The starting design was a 73-residue minibinder modelled against a glutaredoxin-like domain from Cellulomonadaceae. Its second strand paired with a target strand, and its first helix lay across the neighbouring surface.

Target sequence: MTENAARVVLYGRDGCHLCEVARDVVADVCARTDTRWVETDVDTDPALADEHGEFVPVVTVDGVRRAVYTVDPVRLEKALRRGQPGGTDDRRGVTQ

Starting binder: GNPPKFYLLKITSLKGKEIEVDVLVAESELHERMNKIAHMVLRDHGISPDDLKSIDVIRLDKNNEPVDFEFNP

Modelled complex:
Amino acid sequence: MTENAARVVLYGRDGCHLCEVARDVVADVCARTDTRWVETDVDTDPALADEHGEFVPVVTVDGVRRAVYTVDPVRLEKALRRGQPGGTDDRRGVTQ
Amino acid sequence: GNPPKFYLLKITSLKGKEIEVDVLVAESELHERMNKIAHMVLRDHGISPDDLKSIDVIRLDKNNEPVDFEFNP
């Protein structure tokens, strides 16, 4: 990757309570794993609304949907650690 | 209506790929929604929905632990 692209995208919508809950989880997990993330409001683009709007909040990691309508922090963290080159945790798992 | 519950879907493809997806859905909607979500998730991994082997459904409590649940689609 030559650009500093976010690995995690939260697809959400303004006024969506489930999206607010998901945002809190994503922000916390990404901060703890030093992972870049962005939130995208699906209503800013008709193509995004068509693709994700029925299912918001949707969390993708590296372009694949890992969670729909909710997101579990433990499983999100595991997904992020599997996708990182060269070891994904500081002292808790096998790095060799 | 039915209040939504937390589920973990464990999706297995014919090629042996296993994918876990967190889902929040009312039990009455679970059967229809789980198939739709499984197909979308397989597509994200470049897997045809025709290669779906199984979906294992696990209901979770607030502590992310399995609870007694029998889903017989």
């Amino acid at each position: 990757m030559t650009e500093n692209a976010a690995r995690v995208v939260l697809y959400g919508r303004d006024g969506c309570h489930l999206c607010e809950v998901a945002r809190d989880v994503v922000a916390d997990v990404c901060a703890r794993t030093d992972t870049r993330w962005v939130e995208t409001d699906v209503d800013t683009d008709p193509a995004l609304a068509d693709e994700h709007g029925e299912f918001v909040p949707v969390v993708t990691v590296d372009g694949v949907r890992r969670a729909v309508y909710t997101v579990d922090p433990v499983r999100l963290e595991k997904a992020l650690r599997r996708g990182q080159p060269g070891g994904t945790d500081d002292r808790r798992g096998v790095t060799q | 209506g039915n209040p939504p519950k937390f589920y973990l879907l464990k999706i297995t493809s014919l090629k042996g790929k296993e994918i876990e997806v967190d889902v929040l859905v009312a039990e009455s909607e679970l059967h229809e929604r789980m198939n739709k979500i499984a197909h979308m998730v397989l597509r994200d991994h470049g897997i045809s929905p025709d290669d779906l082997k199984s979906i294992d459904v696990i209901r979770l409590d607030k502590n992310n632990e399995p609870v007694d649940f029998e889903f017989n689609p």

All structures and binding effects described here were predicted by computation, not measured.

Binder Asp22 made backbone hydrogen bonds with target Arg66 and Val68 and a salt bridge with target Arg75. Nearby, binder Leu24 rested against target Tyr69 and Thr70. On the binder helix, Ile37 and Met40 covered target Val68 and Phe55, respectively. Further salt bridges joined binder Arg33 and Lys36 to target Glu54, binder Arg43 to target Glu51, and binder Asp44 to target Arg65. Each trial made substitutions in the baseline, meaning the best binder so far.

## Trial 1: D44E

D44E scored below the baseline. Helix residue Asp44 had touched target Val64 and held target Arg65 through both a salt bridge and a hydrogen bond to its backbone. Glutamate keeps the charge but reaches farther, which may have spoiled that geometry, although the variant could not be placed reliably.

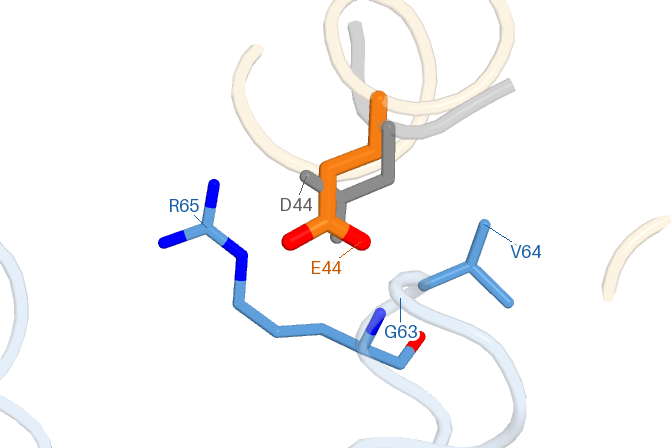
D44E overlaid on the earlier pose near target Gly63, Val64 and Arg65, with the old side chain gray, the new one orange and target residues blue. In every panel, a dashed line is a polar contact in that particular model; the text follows the consensus of the predictions, so the two can differ.

## Trial 2: V41W and N64R

With V41W and N64R, the modelled interaction got weaker. Helix residue Val41 had only grazed target Arg65, while loop residue Asn64 had hydrogen-bonded to target Arg75. No dependable complex emerged, so crowding by tryptophan and repulsion between arginines remained guesses.

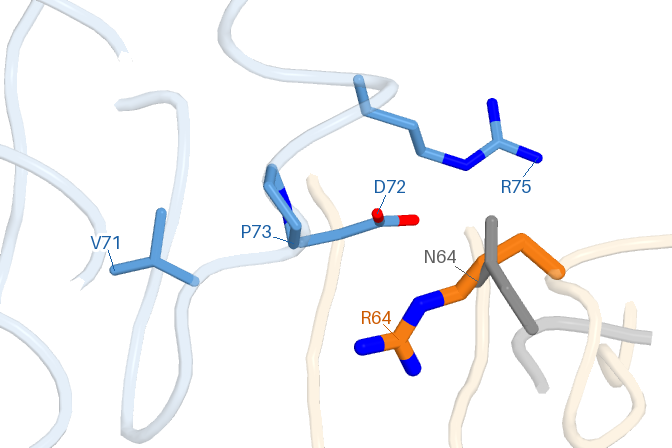
N64R beside target Val71, Asp72, Pro73 and Arg75.

## Trial 3: V23E

V23E underperformed in silico. Val23, on the pairing strand, had lightly brushed target Val68, Tyr69 and Thr70. The variant's placement was uncertain, but a charge may be a poor replacement for a strand-favoring valine beside this uncharged patch.

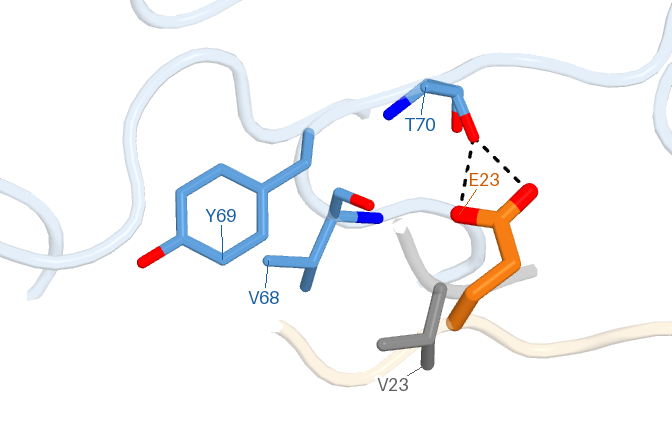
V23E near target Val68, Tyr69 and Thr70.

## Trial 4: F6P and D44S

The pair F6P and D44S scored below the baseline and gave no trustworthy arrangement. Phe6, on the first strand, had leaned on target Thr70. Proline tends to disrupt strands, and serine cannot reproduce the salt bridge to target Arg65, so either substitution could have been responsible.

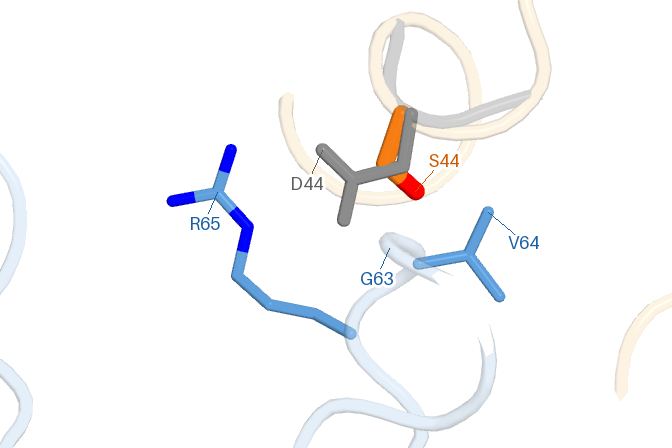
D44S superimposed on the earlier pose, with target Gly63, Val64 and Arg65.

## Trial 5: L8M, V23S and L24Y

Combining L8M, V23S and L24Y weakened the modelled interaction. Binder Leu8 had contacted target Arg75, and binder Val23 and Leu24 had sat by target Tyr69 and Thr70. With three strand residues changed and no reliable placement, the cause could not be isolated.

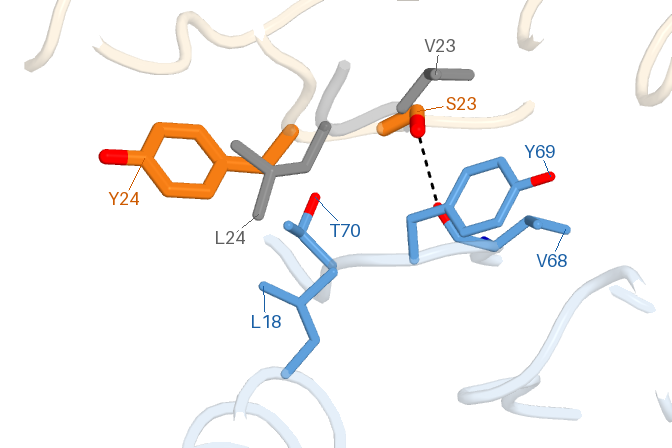
L24Y and V23S with target Leu18, Val68, Tyr69 and Thr70.

## Trial 6: P4L and D50R

P4L with D50R underperformed in silico. Neither loop residue had touched the target consistently, and the variant's position was unresolved, so the contacts did not explain the loss.

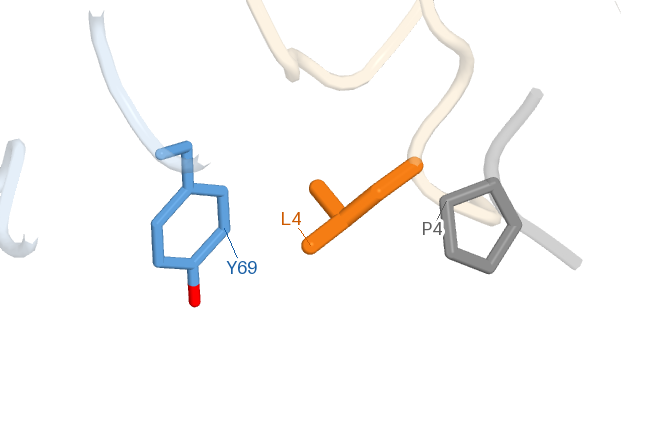
P4L shown with target Tyr69.

## Trial 7: V21K

The modelled interaction got weaker with V21K. Val21, on the pairing strand, had skimmed target Arg65, Arg66 and Ala67. A lysine near these arginines might be repelled, though there was no convincing complex to check this against.

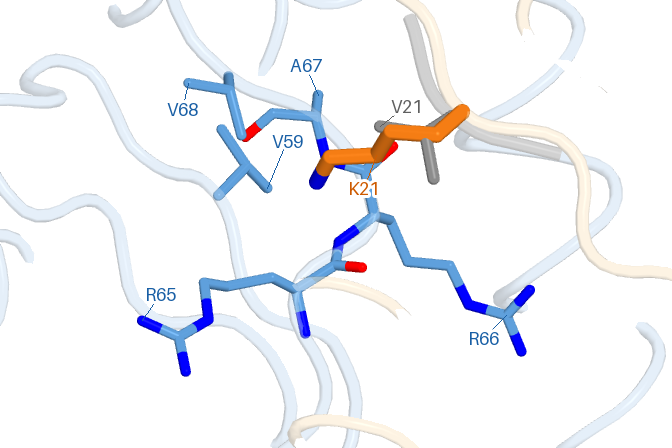
V21K laid onto the earlier pose, with target Val59 and Arg65 through Val68.

## Trial 8: V21G

V21G also scored below the baseline, again without a dependable placement. Glycine adds no charge, so repulsion could not account for both results. A shared explanation might be that valine supported the pairing strand better than either replacement.

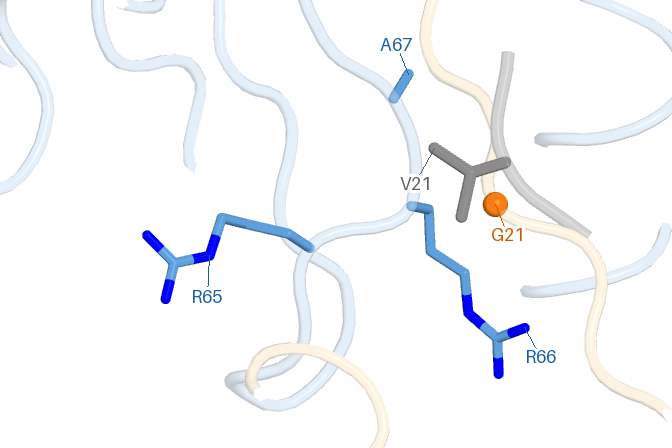
V21G overlaid on the earlier pose beside target Arg65, Arg66 and Ala67.

## Trial 9: D22Q, I37V and V41A

Together, D22Q, I37V and V41A underperformed in silico. Glutamine removed the charge that had paired with target Arg75, while the helix substitutions trimmed side chains near target Val68 and Arg65. Any of these could have mattered, and the new contacts were too uncertain to read.

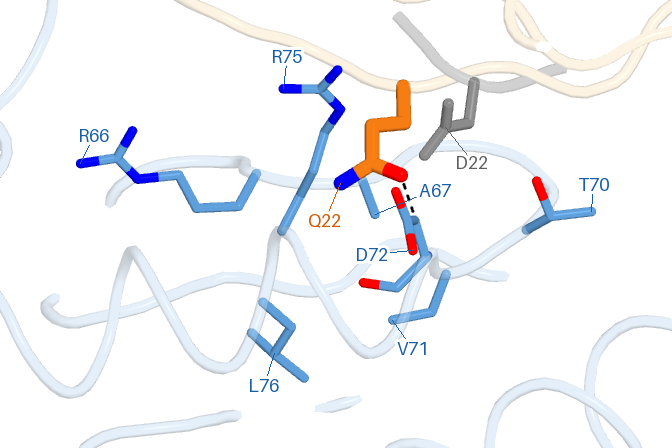
D22Q among target residues including Arg66, Ala67, Asp72 and Arg75.

## Trial 10: V21M, K36L and N64W

V21M, K36L and N64W scored about level with the baseline, so the starting design stayed. Binder Met21 lay along target Arg65 through Val68, and binder Trp64 traded a hydrogen bond to target Arg75 for contact with Thr70 through Pro73.

Against that, binder Leu36 could not form the salt bridge to target Glu54 and scarcely reached Phe55. Binder Arg33 and Arg43 lost their salt bridges too. The gains and losses may have cancelled.

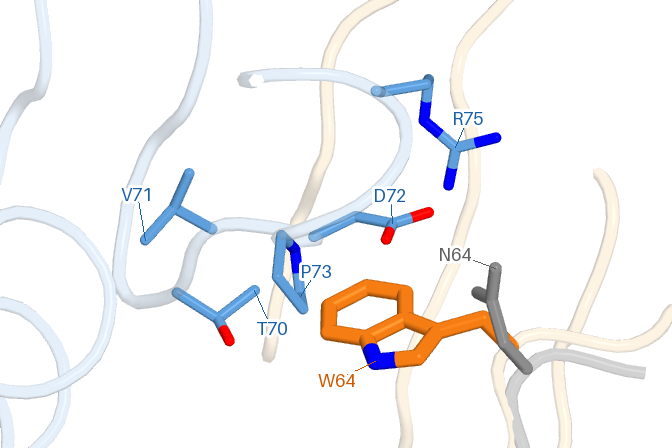
N64W with target Thr70 through Pro73 and Arg75.

## Trial 11: F6L, L24G and M40V

F6L, L24G and M40V made the modelled interaction far stronger, and this variant became the baseline. Binder Gly24 gave up leucine's side-chain contacts with target Tyr69 and Thr70 but formed a backbone hydrogen bond with Val68. Binder Leu6 met target Asp72 instead of Thr70, and binder Val40 kept target Phe55 while releasing Arg65.

Binder Val23 and Arg33 also settled against target Tyr69, while the salt bridges from binder Arg33 and Arg43 disappeared. Smaller side chains plausibly let the strands sit closer, but no single substitution could be credited from this trial.

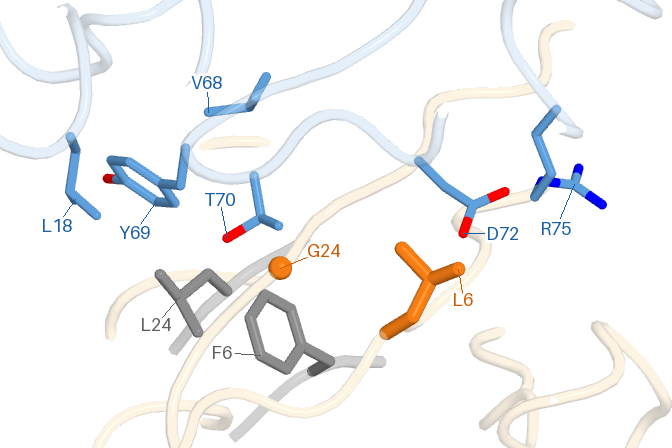
L24G and F6L with target residues including Val68, Tyr69, Thr70 and Asp72.

## Trial 12: E20P, R33I and N64D

The set E20P, R33I and N64D scored below the new baseline. On the pairing strand, Pro20 engaged target Arg66, which glutamate had only brushed. Binder Ile33 still met target Tyr69, and binder Asp64 exchanged a hydrogen bond to target Asp72 for salt bridges with Arg75 and Lys78. Binder Val23 lost its contact with target Tyr69, but overall the contacts offered no clear reason for the decline.

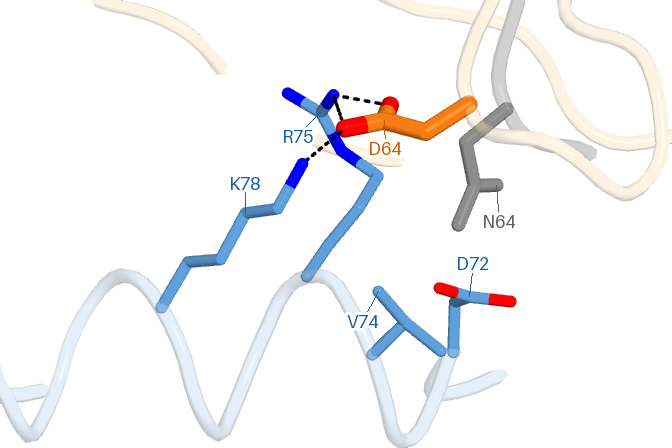
N64D near target Asp72, Val74, Arg75 and Lys78.

## Trial 13: R33K and L52V

R33K with L52V outperformed the baseline in silico, and both were carried forward. Helix residue Lys33 lay against target Tyr69 as arginine had, and loop position 52 had no lasting target contact before or after. Binder Val23 lost its contact with target Tyr69 here too, leaving the improvement unexplained.

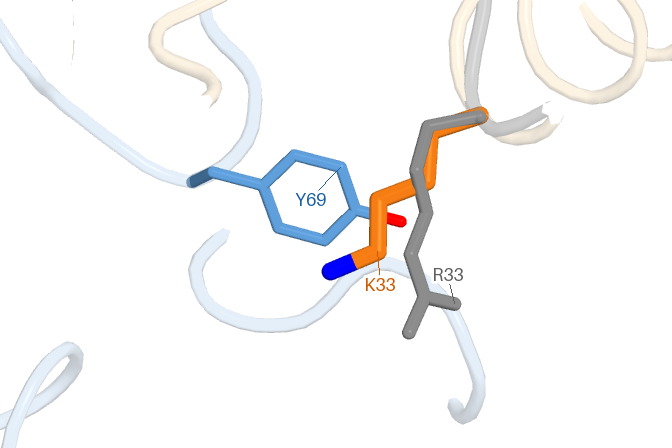
R33K beside target Tyr69.

## Trial 14: V40F and R43K

V40F and R43K scored far below the baseline. On the helix, Phe40 touched target Arg65 as well as Phe55, while Lys43 lost arginine's faint contact with target Glu51. The larger ring may have propped the helix away from the target, although the two substitutions were not tested separately.

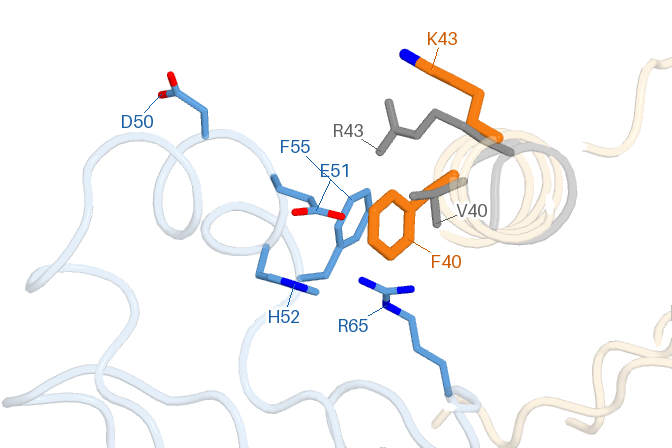
V40F and R43K with target Asp50, Glu51, His52, Phe55 and Arg65.

## Trial 15: G24I

G24I alone made the modelled interaction far weaker. Binder Gly24 had paired with the backbone of target Val68, whereas the isoleucine variant found no reliable fit. This isolated position 24 and suggested that there was little room for a side chain.

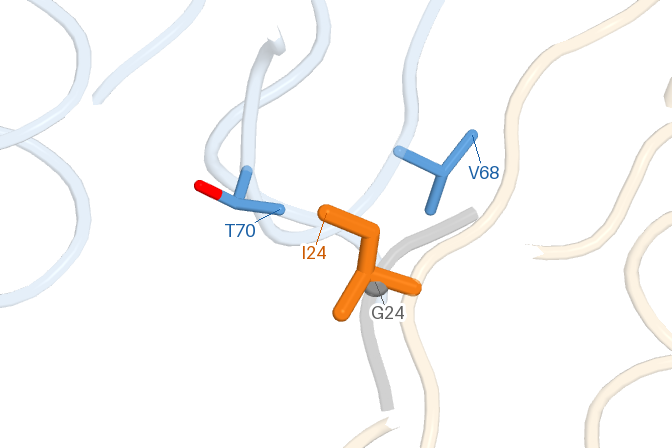
G24I next to target Val68 and Thr70.

## Trial 16: L6H and G24L

L6H with G24L underperformed in silico by a wide margin. Binder His6 still touched target Asp72, and binder Leu24 kept the backbone hydrogen bond to target Val68 while adding contact with Tyr69 and Thr70. Elsewhere, binder Lys36 lost its salt bridge to target Glu54, and binder Leu8 replaced Leu60 against target Arg75.

Bulk at position 24 may therefore have shifted the binder without breaking the pairing, though histidine could have shared the blame.

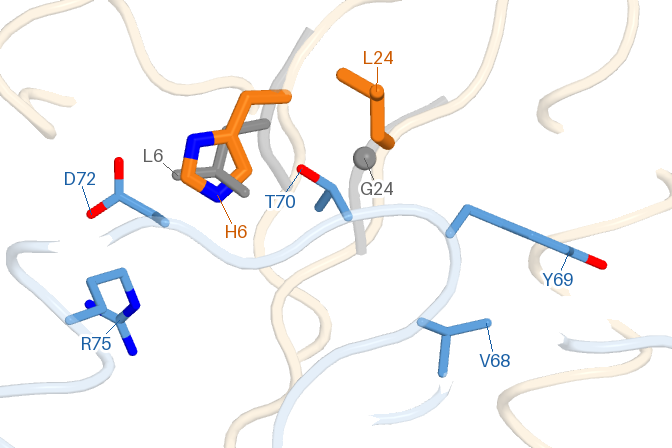
G24L and L6H with target Val68, Tyr69, Thr70, Asp72 and Arg75.

## Trial 17: L6A, K33M and K36M

L6A, K33M and K36M fell far below the baseline in the prediction, with no credible docked arrangement. Binder Leu6 had contacted target Asp72, binder Lys33 target Tyr69, and binder Lys36 target Glu54 and Phe55. Shrinking the leucine or removing positive charge near an acidic patch could each have contributed.

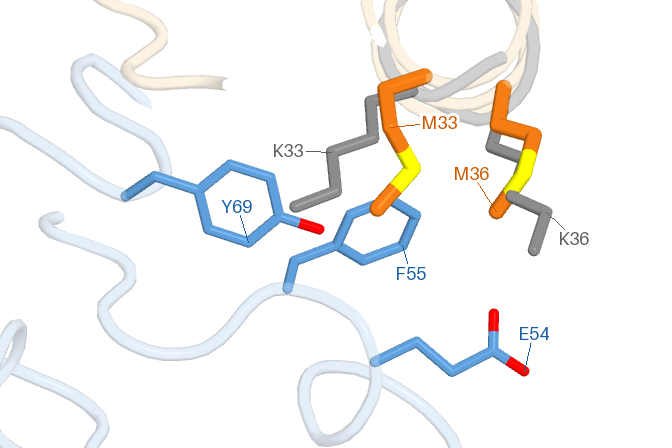
K36M and K33M near target Glu54, Phe55 and Tyr69.

## Trial 18: I37M

I37M strengthened the modelled interaction and was kept. Helix residue Ile37 had contacted target Phe55, Val68 and Tyr69, and methionine retained the first two while reaching Arg65 in place of Tyr69. Binder Pro4, Leu6 and Val21 gained contacts with target Thr70, Arg75 and Arg65, respectively, although binder Lys36 lost its salt bridge to target Glu54. The flexible, unbranched side chain may have let the whole interface settle more snugly.

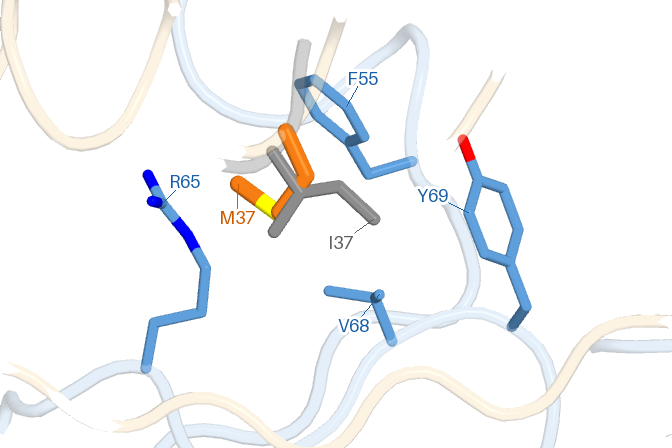
I37M among target Phe55, Arg65, Val68 and Tyr69.

## The best design and what the predictions favor

The best design came from trial 18 and carried F6L, L24G, R33K, I37M, M40V and L52V. It scored far above the start, with a confidently predicted interface.

Final binder: GNPPKLYLLKITSLKGKEIEVDVGVAESELHEKMNKMAHVVLRDHGISPDDVKSIDVIRLDKNNEPVDFEFNP

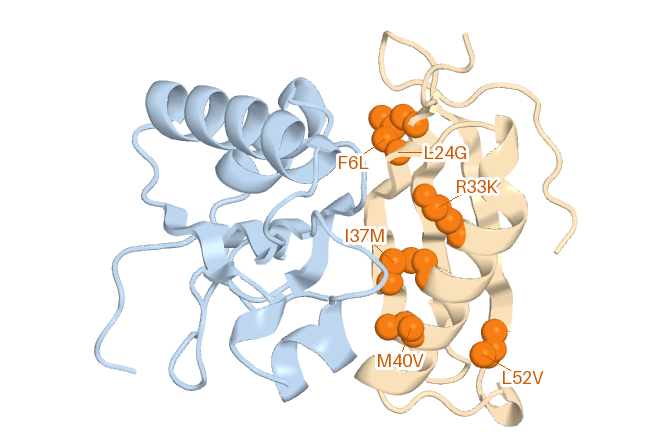
The whole final complex, with the target pale blue, the binder pale orange and side chains that differ from the start as orange spheres.

The predictions favor a binder strand paired with the backbone of target Arg66, Val68 and Thr70. On that strand, they favor glycine at 24, valines at 21 and 23, and an aspartate at 22 that can reach target Arg75. On the binder helix, they favor flexible, nonpolar Met37 and compact Val40 over target Phe55, Lys33 against target Tyr69, and Asp44 paired with target Arg65. Binder Leu6, Leu60 and Asn64 complete the interface around target Asp72 and Arg75.

The clearest things to avoid in the binder are bulk at 24, glutamate at 23 or 44, and lysine or glycine at 21. An aromatic ring at 40 is also suspect, though it was tried only in combination. Salt bridges to target Glu51 and Glu54 appeared dispensable, and extra contacts did not guarantee a gain, so the predictions seem to favor close backbone pairing with side chains small or flexible enough to allow it.